# Exploring a minibinder interface on a DUF1918 protein

The target is a DUF1918 domain-containing protein from Actinomycetes.

Target sequence: MRAIVGDQLVQHGRVVGQHDQVSVVVEVMGTEGNPPYRVRFPDGHEAVMSPGPDCQIKHGDERQH

Starting binder sequence: SLSEKEIDKYSRLTINKLIKIASKNPNLKKYVKKLKKIKKIAETSEKGKKYKKFLASIYEAQGLEIDEERAENIIKGLQYQFGLNL

Computed backbone of the complex, before any changes:
Amino acid sequence: MRAIVGDQLVQHGRVVGQHDQVSVVVEVMGTEGNPPYRVRFPDGHEAVMSPGPDCQIKHGDERQH
Amino acid sequence: SLSEKEIDKYSRLTINKLIKIASKNPNLKKYVKKLKKIKKIAETSEKGKKYKKFLASIYEAQGLEIDEERAENIIKGLQYQFGLNL
């Protein structure tokens, strides 16, 4: 998994009716775009994430894909 | 990629460092009990394998040079990624 600052991490809901969770990469902590990432959620708080296979990356210029 | 032995070692170093930082910082003392619980789950269950991989990845990226702000962000990551509440 490779991301740059500004990319979105999209975590899909696992159950019917659960919405996707979206955060924005604000720091790449790994080498060469690799996790972990520091991300910011819509409510403004930040977390360090190492997303699994149930998480997708969308480039910052295509946030609604 | 890390061997299973390396994952175990690095995860233990990381969680122990987080507990130490949280114990010394008034703003983070509320997390000490949660972190100790995470450490026990990591050592005792299949679910704990995911916790170990996450914690080991922190060690790979930055070692044990963890300031207060980074420690809180890592703790929040544990909560969000794994649905942990205490």

Every structure here, like every gain, loss or tie, is computed rather than measured.

## Helix 3 at position 61

What does A61M, in the binder's third helix, do to the starting design?

Prediction: The modelled interface deteriorates sharply. A61 rests against the target's loop residues M29 and P36, whereas the methionine variant has no reliable placement on the target. The longer side chain may simply not fit.

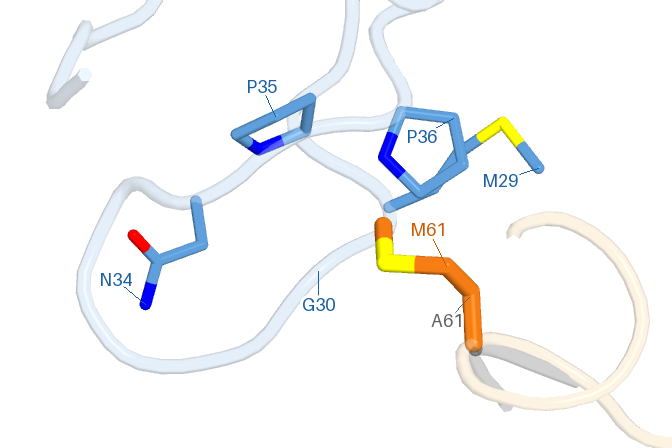
A61M laid onto the earlier pose near target M29 and P36, with the old side chain gray, the new one orange and target residues blue. Only one of the repeated predictions is pictured each time, with dashes for its possible hydrogen bonds; some don't hold up in repeat predictions, and the text doesn't count them.

How does valine fare at the same position, as A61V?

Prediction: The modelled interaction gets weaker. V61 contacts target F41 and M49 instead of M29 and P36, which suggests that the binder sits differently. Both substitutions point to limited room here, and the starting design remains the incumbent, the best so far.

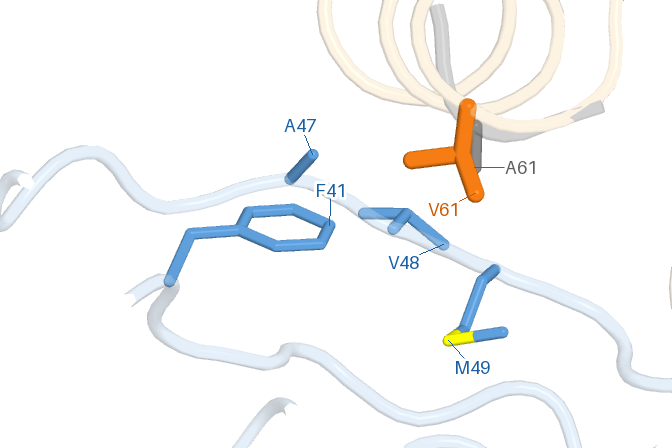
A61V near target F41 and M49, with the old binder laid onto the new pose.

## Along the target's H45–S50 stretch

What happens with K76Y in helix 4?

Prediction: The modelled interface improves. Lysine lies against target A47; tyrosine keeps that contact and also reaches H45, plausibly because a broad ring covers the strand better. Elsewhere, binder N73 gains a hydrogen bond to the backbone of target E46, while binder Q81 stops packing against target S50. K76Y is carried forward.

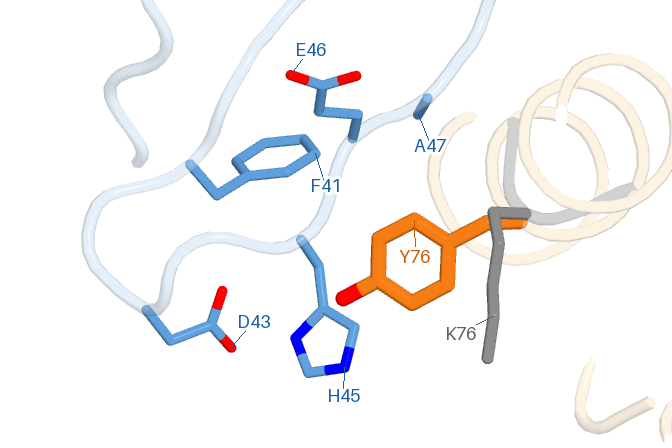
K76Y beside target H45 and A47.

What is the effect of S57D in helix 3?

Prediction: The modelled interaction gets stronger. Serine touches target P36, whereas aspartate sits against target S50 and hydrogen-bonds to it. A carboxylate is a good acceptor, which may explain the gain. Binder Q81 also recovers its packing against S50, and its backbone gains a hydrogen bond to target Q11. S57D joins the incumbent.

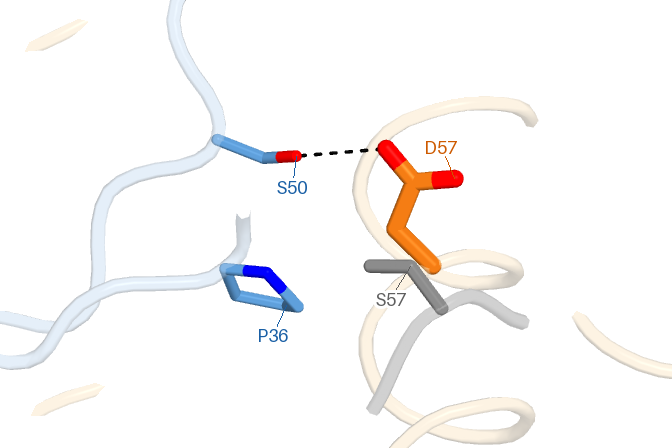
S57D with target P36 and S50.

Does Y80H, in helix 4, make a difference?

Prediction: The substitution is expected to be roughly neutral. Both rings contact target F41 and M49, and both residues hydrogen-bond through their backbone to target Q11. Histidine gives up target A47 but touches and hydrogen-bonds to H45, apparently an even trade. The incumbent keeps Y80.

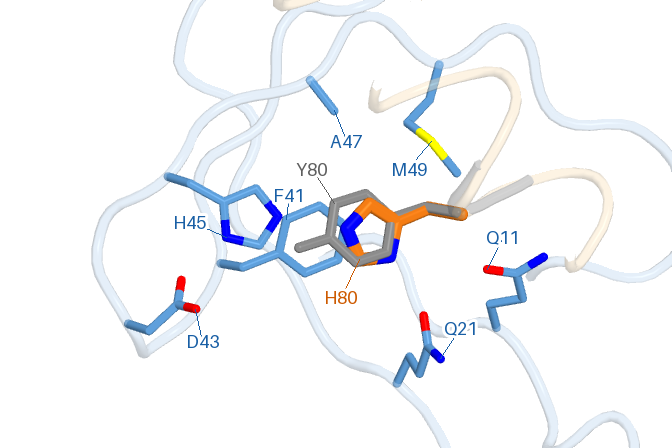
Y80H among target Q11, F41, H45, A47 and M49.

What about G77Y, one turn earlier in that helix?

Prediction: This is modelled as strongly deleterious. G77 only grazes target A47, V48 and M49, and with tyrosine no dependable binding arrangement emerges. Glycine's lack of a side chain probably lets the helix lie close to the strand.

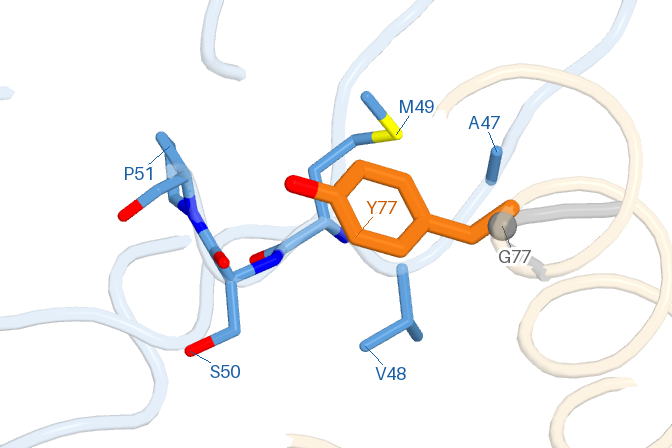
G77Y laid onto the earlier pose beside target A47, V48 and M49.

## Around the target's E27 and M29

How does Q62W, in helix 3, compare with the incumbent?

Prediction: The modelled interface deteriorates. Tryptophan retains glutamine's contact with target M29 and adds V48. However, binder R70 loses its salt bridge to target E27 and its packing against M29. Those losses seem to outweigh both the new contact and R70's separation from the like-charged target R38.

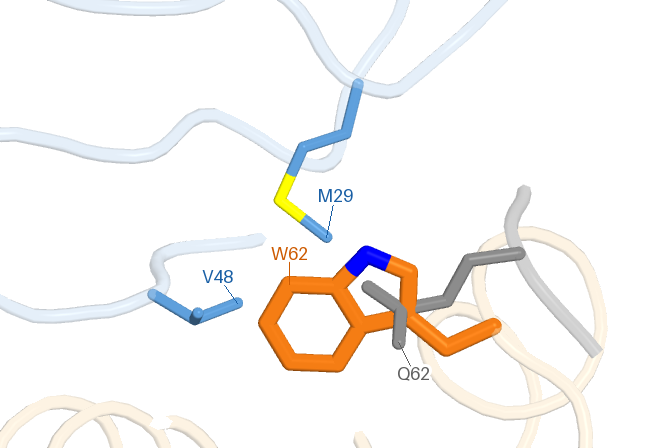
Q62W near target M29 and V48.

And Q62Y?

Prediction: Here the modelled interaction gets much weaker. Tyrosine still touches target M29 and makes its own hydrogen bond to E27, but binder R70 loses the same contacts as before. Both aromatics appear to compete with R70, though the contacts do not explain why tyrosine costs more. Q62 stays.

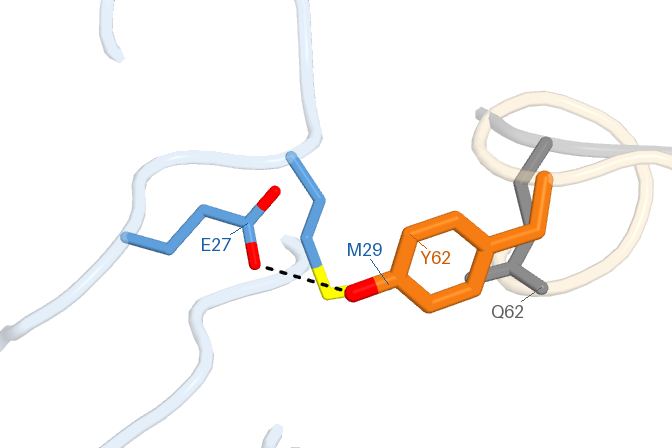
Q62Y near target E27 and M29.

## Helix 4 against the target strand

What does I74W do?

Prediction: A large deterioration of the modelled interface follows. Either side chain contacts target V48, but with tryptophan, binder D57 and R70 stop packing against target S50 and M29, respectively, and binder Q81 loses its backbone hydrogen bond to target Q11. Such scattered losses suggest that the bulky ring disturbs how the binder sits.

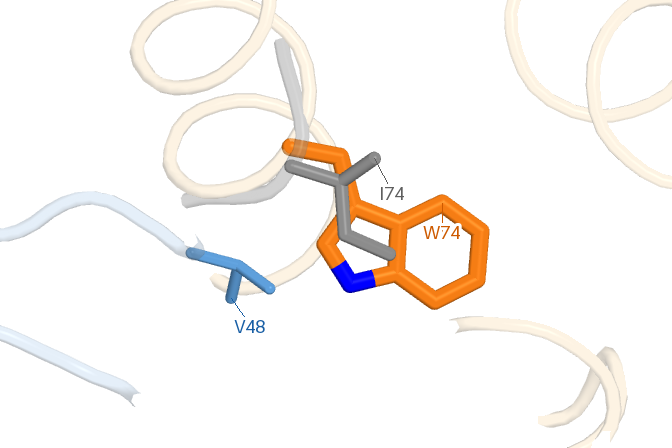
I74W next to target V48.

How does the design respond to Q81H?

Prediction: The modelled interaction weakens greatly. Histidine preserves glutamine's packing against target M49 and S50, and the hydrogen bond to the S50 backbone. Yet the binder shifts, the backbone bond to target Q11 disappears, and binder D57 no longer nestles against S50. A rigid ring may satisfy the local contacts only by moving everything else.

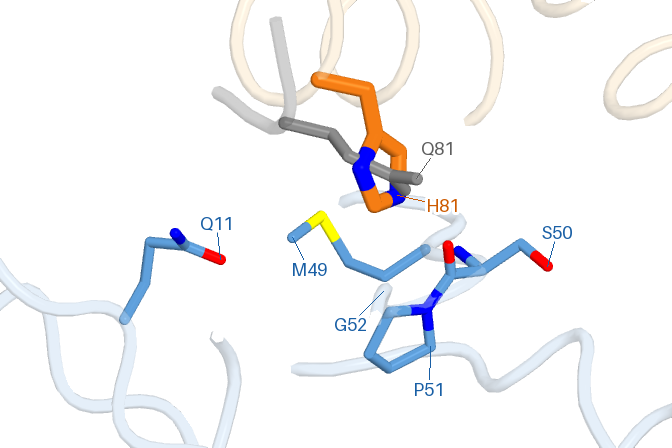
Q81H with target Q11, M49 and S50.

What comes of N73H?

Prediction: It is computed to be highly deleterious. N73 lies against target E46 and A47, hydrogen-bonds to the E46 backbone, and shares a backbone-to-backbone hydrogen bond with target V48. The histidine variant cannot be placed with confidence, suggesting that this close approach depends on the compact amide. The incumbent is unchanged.

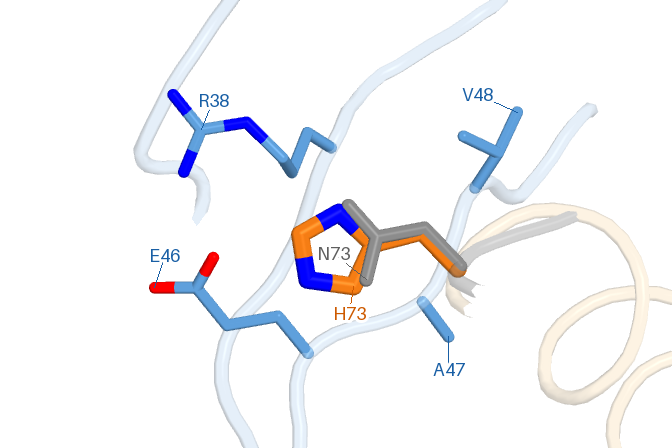
N73H laid onto the earlier pose near target E46, A47 and V48.

## Helix 3 at positions 55 and 58

Does L55F matter?

Prediction: Yes, the modelled interface improves. Neither leucine nor phenylalanine touches the target consistently, so the effect is presumably indirect, perhaps through the binder's internal packing. Binder Y80 gains a hydrogen bond to target D43 and contact with H45, while binder F54 loses its contacts with target V48, M49 and S50. L55F enters the incumbent.

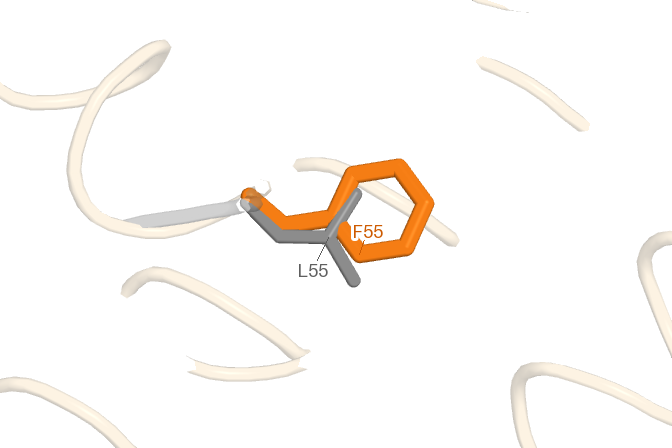
L55F, with no target residue close enough to draw.

What follows from I58M?

Prediction: The modelled interaction gets weaker. In the incumbent, I58 rests on target V48, and methionine reaches both V48 and P36. The contacts alone do not explain the decline, although holding a more flexible side chain in place could carry a cost. I58 is retained.

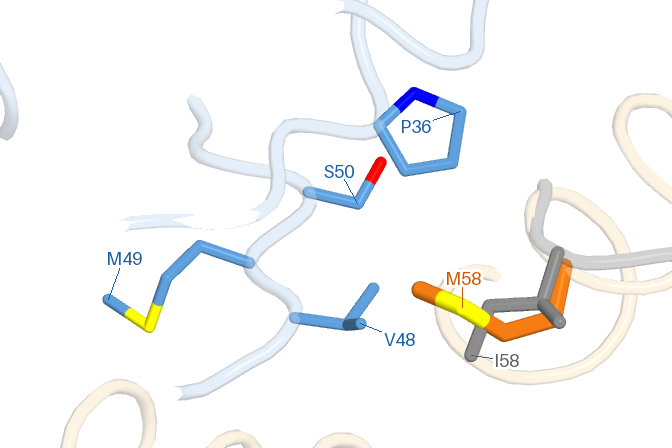
I58M near target P36 and V48.

## Facing the target's E46–P51 segment

How does N73I, in helix 4, turn out?

Prediction: The modelled interface deteriorates markedly. Isoleucine keeps the backbone bond with target V48 and extends the packing from E46 and A47 to R38 and V48. Its hydrocarbon side chain cannot replace asparagine's hydrogen bond to the E46 backbone, however. Binder F54 regains target M49, but binder Y80 loses its bond to target D43. As with N73H, losing the amide is a likely cause.

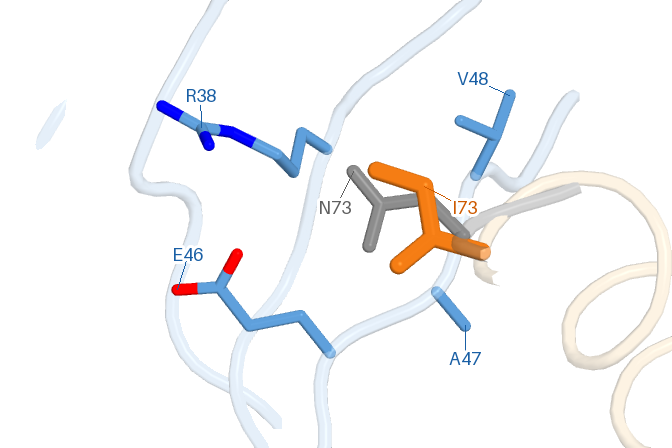
N73I among target R38, E46, A47 and V48.

What does adding a methyl group through G77A do?

Prediction: The substitution is expected to be strongly deleterious. Where glycine skims target A47, V48 and M49, alanine leaves the binder without a trustworthy docked position. Together with G77Y, this suggests there is no space for even a small side chain.

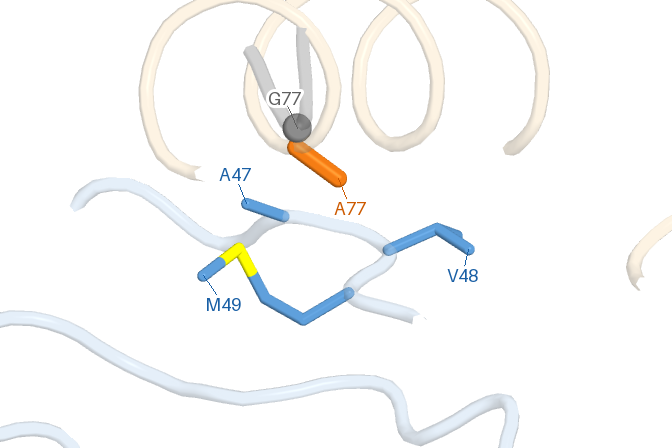
G77A laid onto the earlier pose beside target A47, V48 and M49.

What happens when D57R reverses a charge in helix 3?

Prediction: The modelled interaction becomes far weaker. Aspartate's hydrogen bond and packing with target S50 give way to glancing contacts with target P35, P36, S50 and P51, although binder F54 regains contact with S50. Arginine, like the original serine, lacks that hydrogen bond, so a short acceptor seems the better match. D57 stays.

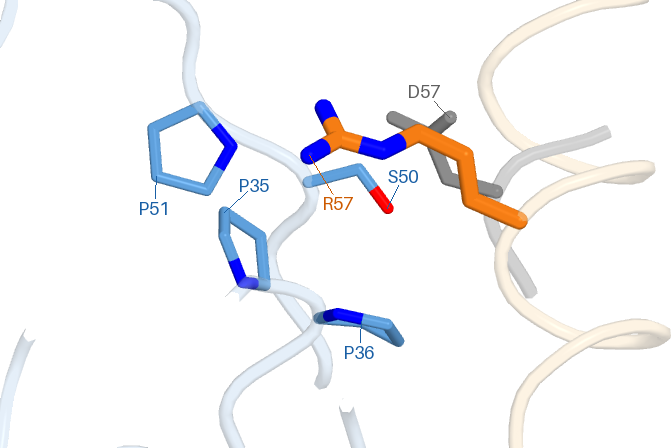
D57R near target P35, P36, S50 and P51.

## What this target wants from a binder

The best design combines L55F, S57D and K76Y. Its interface is confidently predicted and, as modelled, greatly improved over the start.

Final binder sequence: SLSEKEIDKYSRLTINKLIKIASKNPNLKKYVKKLKKIKKIAETSEKGKKYKKFFADIYEAQGLEIDEERAENIIYGLQYQFGLNL

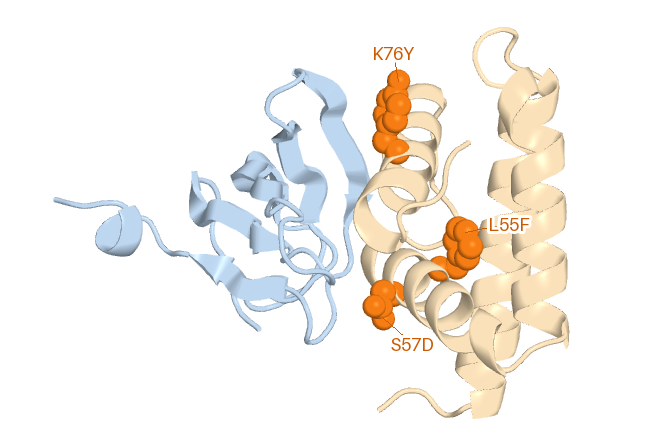
The final complex, with the target pale blue, the binder pale orange and side chains that differ from the start as orange spheres.

The predictions favor a helix lying close along the target's H45–M49 strand. On the binder, that means glycine at 77 for clearance, asparagine at 73 and glutamine at 81 for hydrogen bonds to the target backbone, and isoleucine at 74 against target V48. Rings suit positions 76 and 80: tyrosine at 76 covers target H45 and A47, while tyrosine or histidine at 80 meets target F41 and M49.

In helix 3, they favor aspartate at 57 to bond with target S50, isoleucine at 58 on target V48, a small alanine at 61 beside target M29 and P36, and phenylalanine at 55, away from direct contact.

The predictions argue against added bulk at binder positions 61, 74 and 77, against replacing the polar residues at 57, 73 and 81, and against aromatics at 62 that cost binder R70 its salt bridge to target E27. Extra local contact is no guarantee of a predicted gain, especially when an existing hydrogen bond or salt bridge is lost along the way.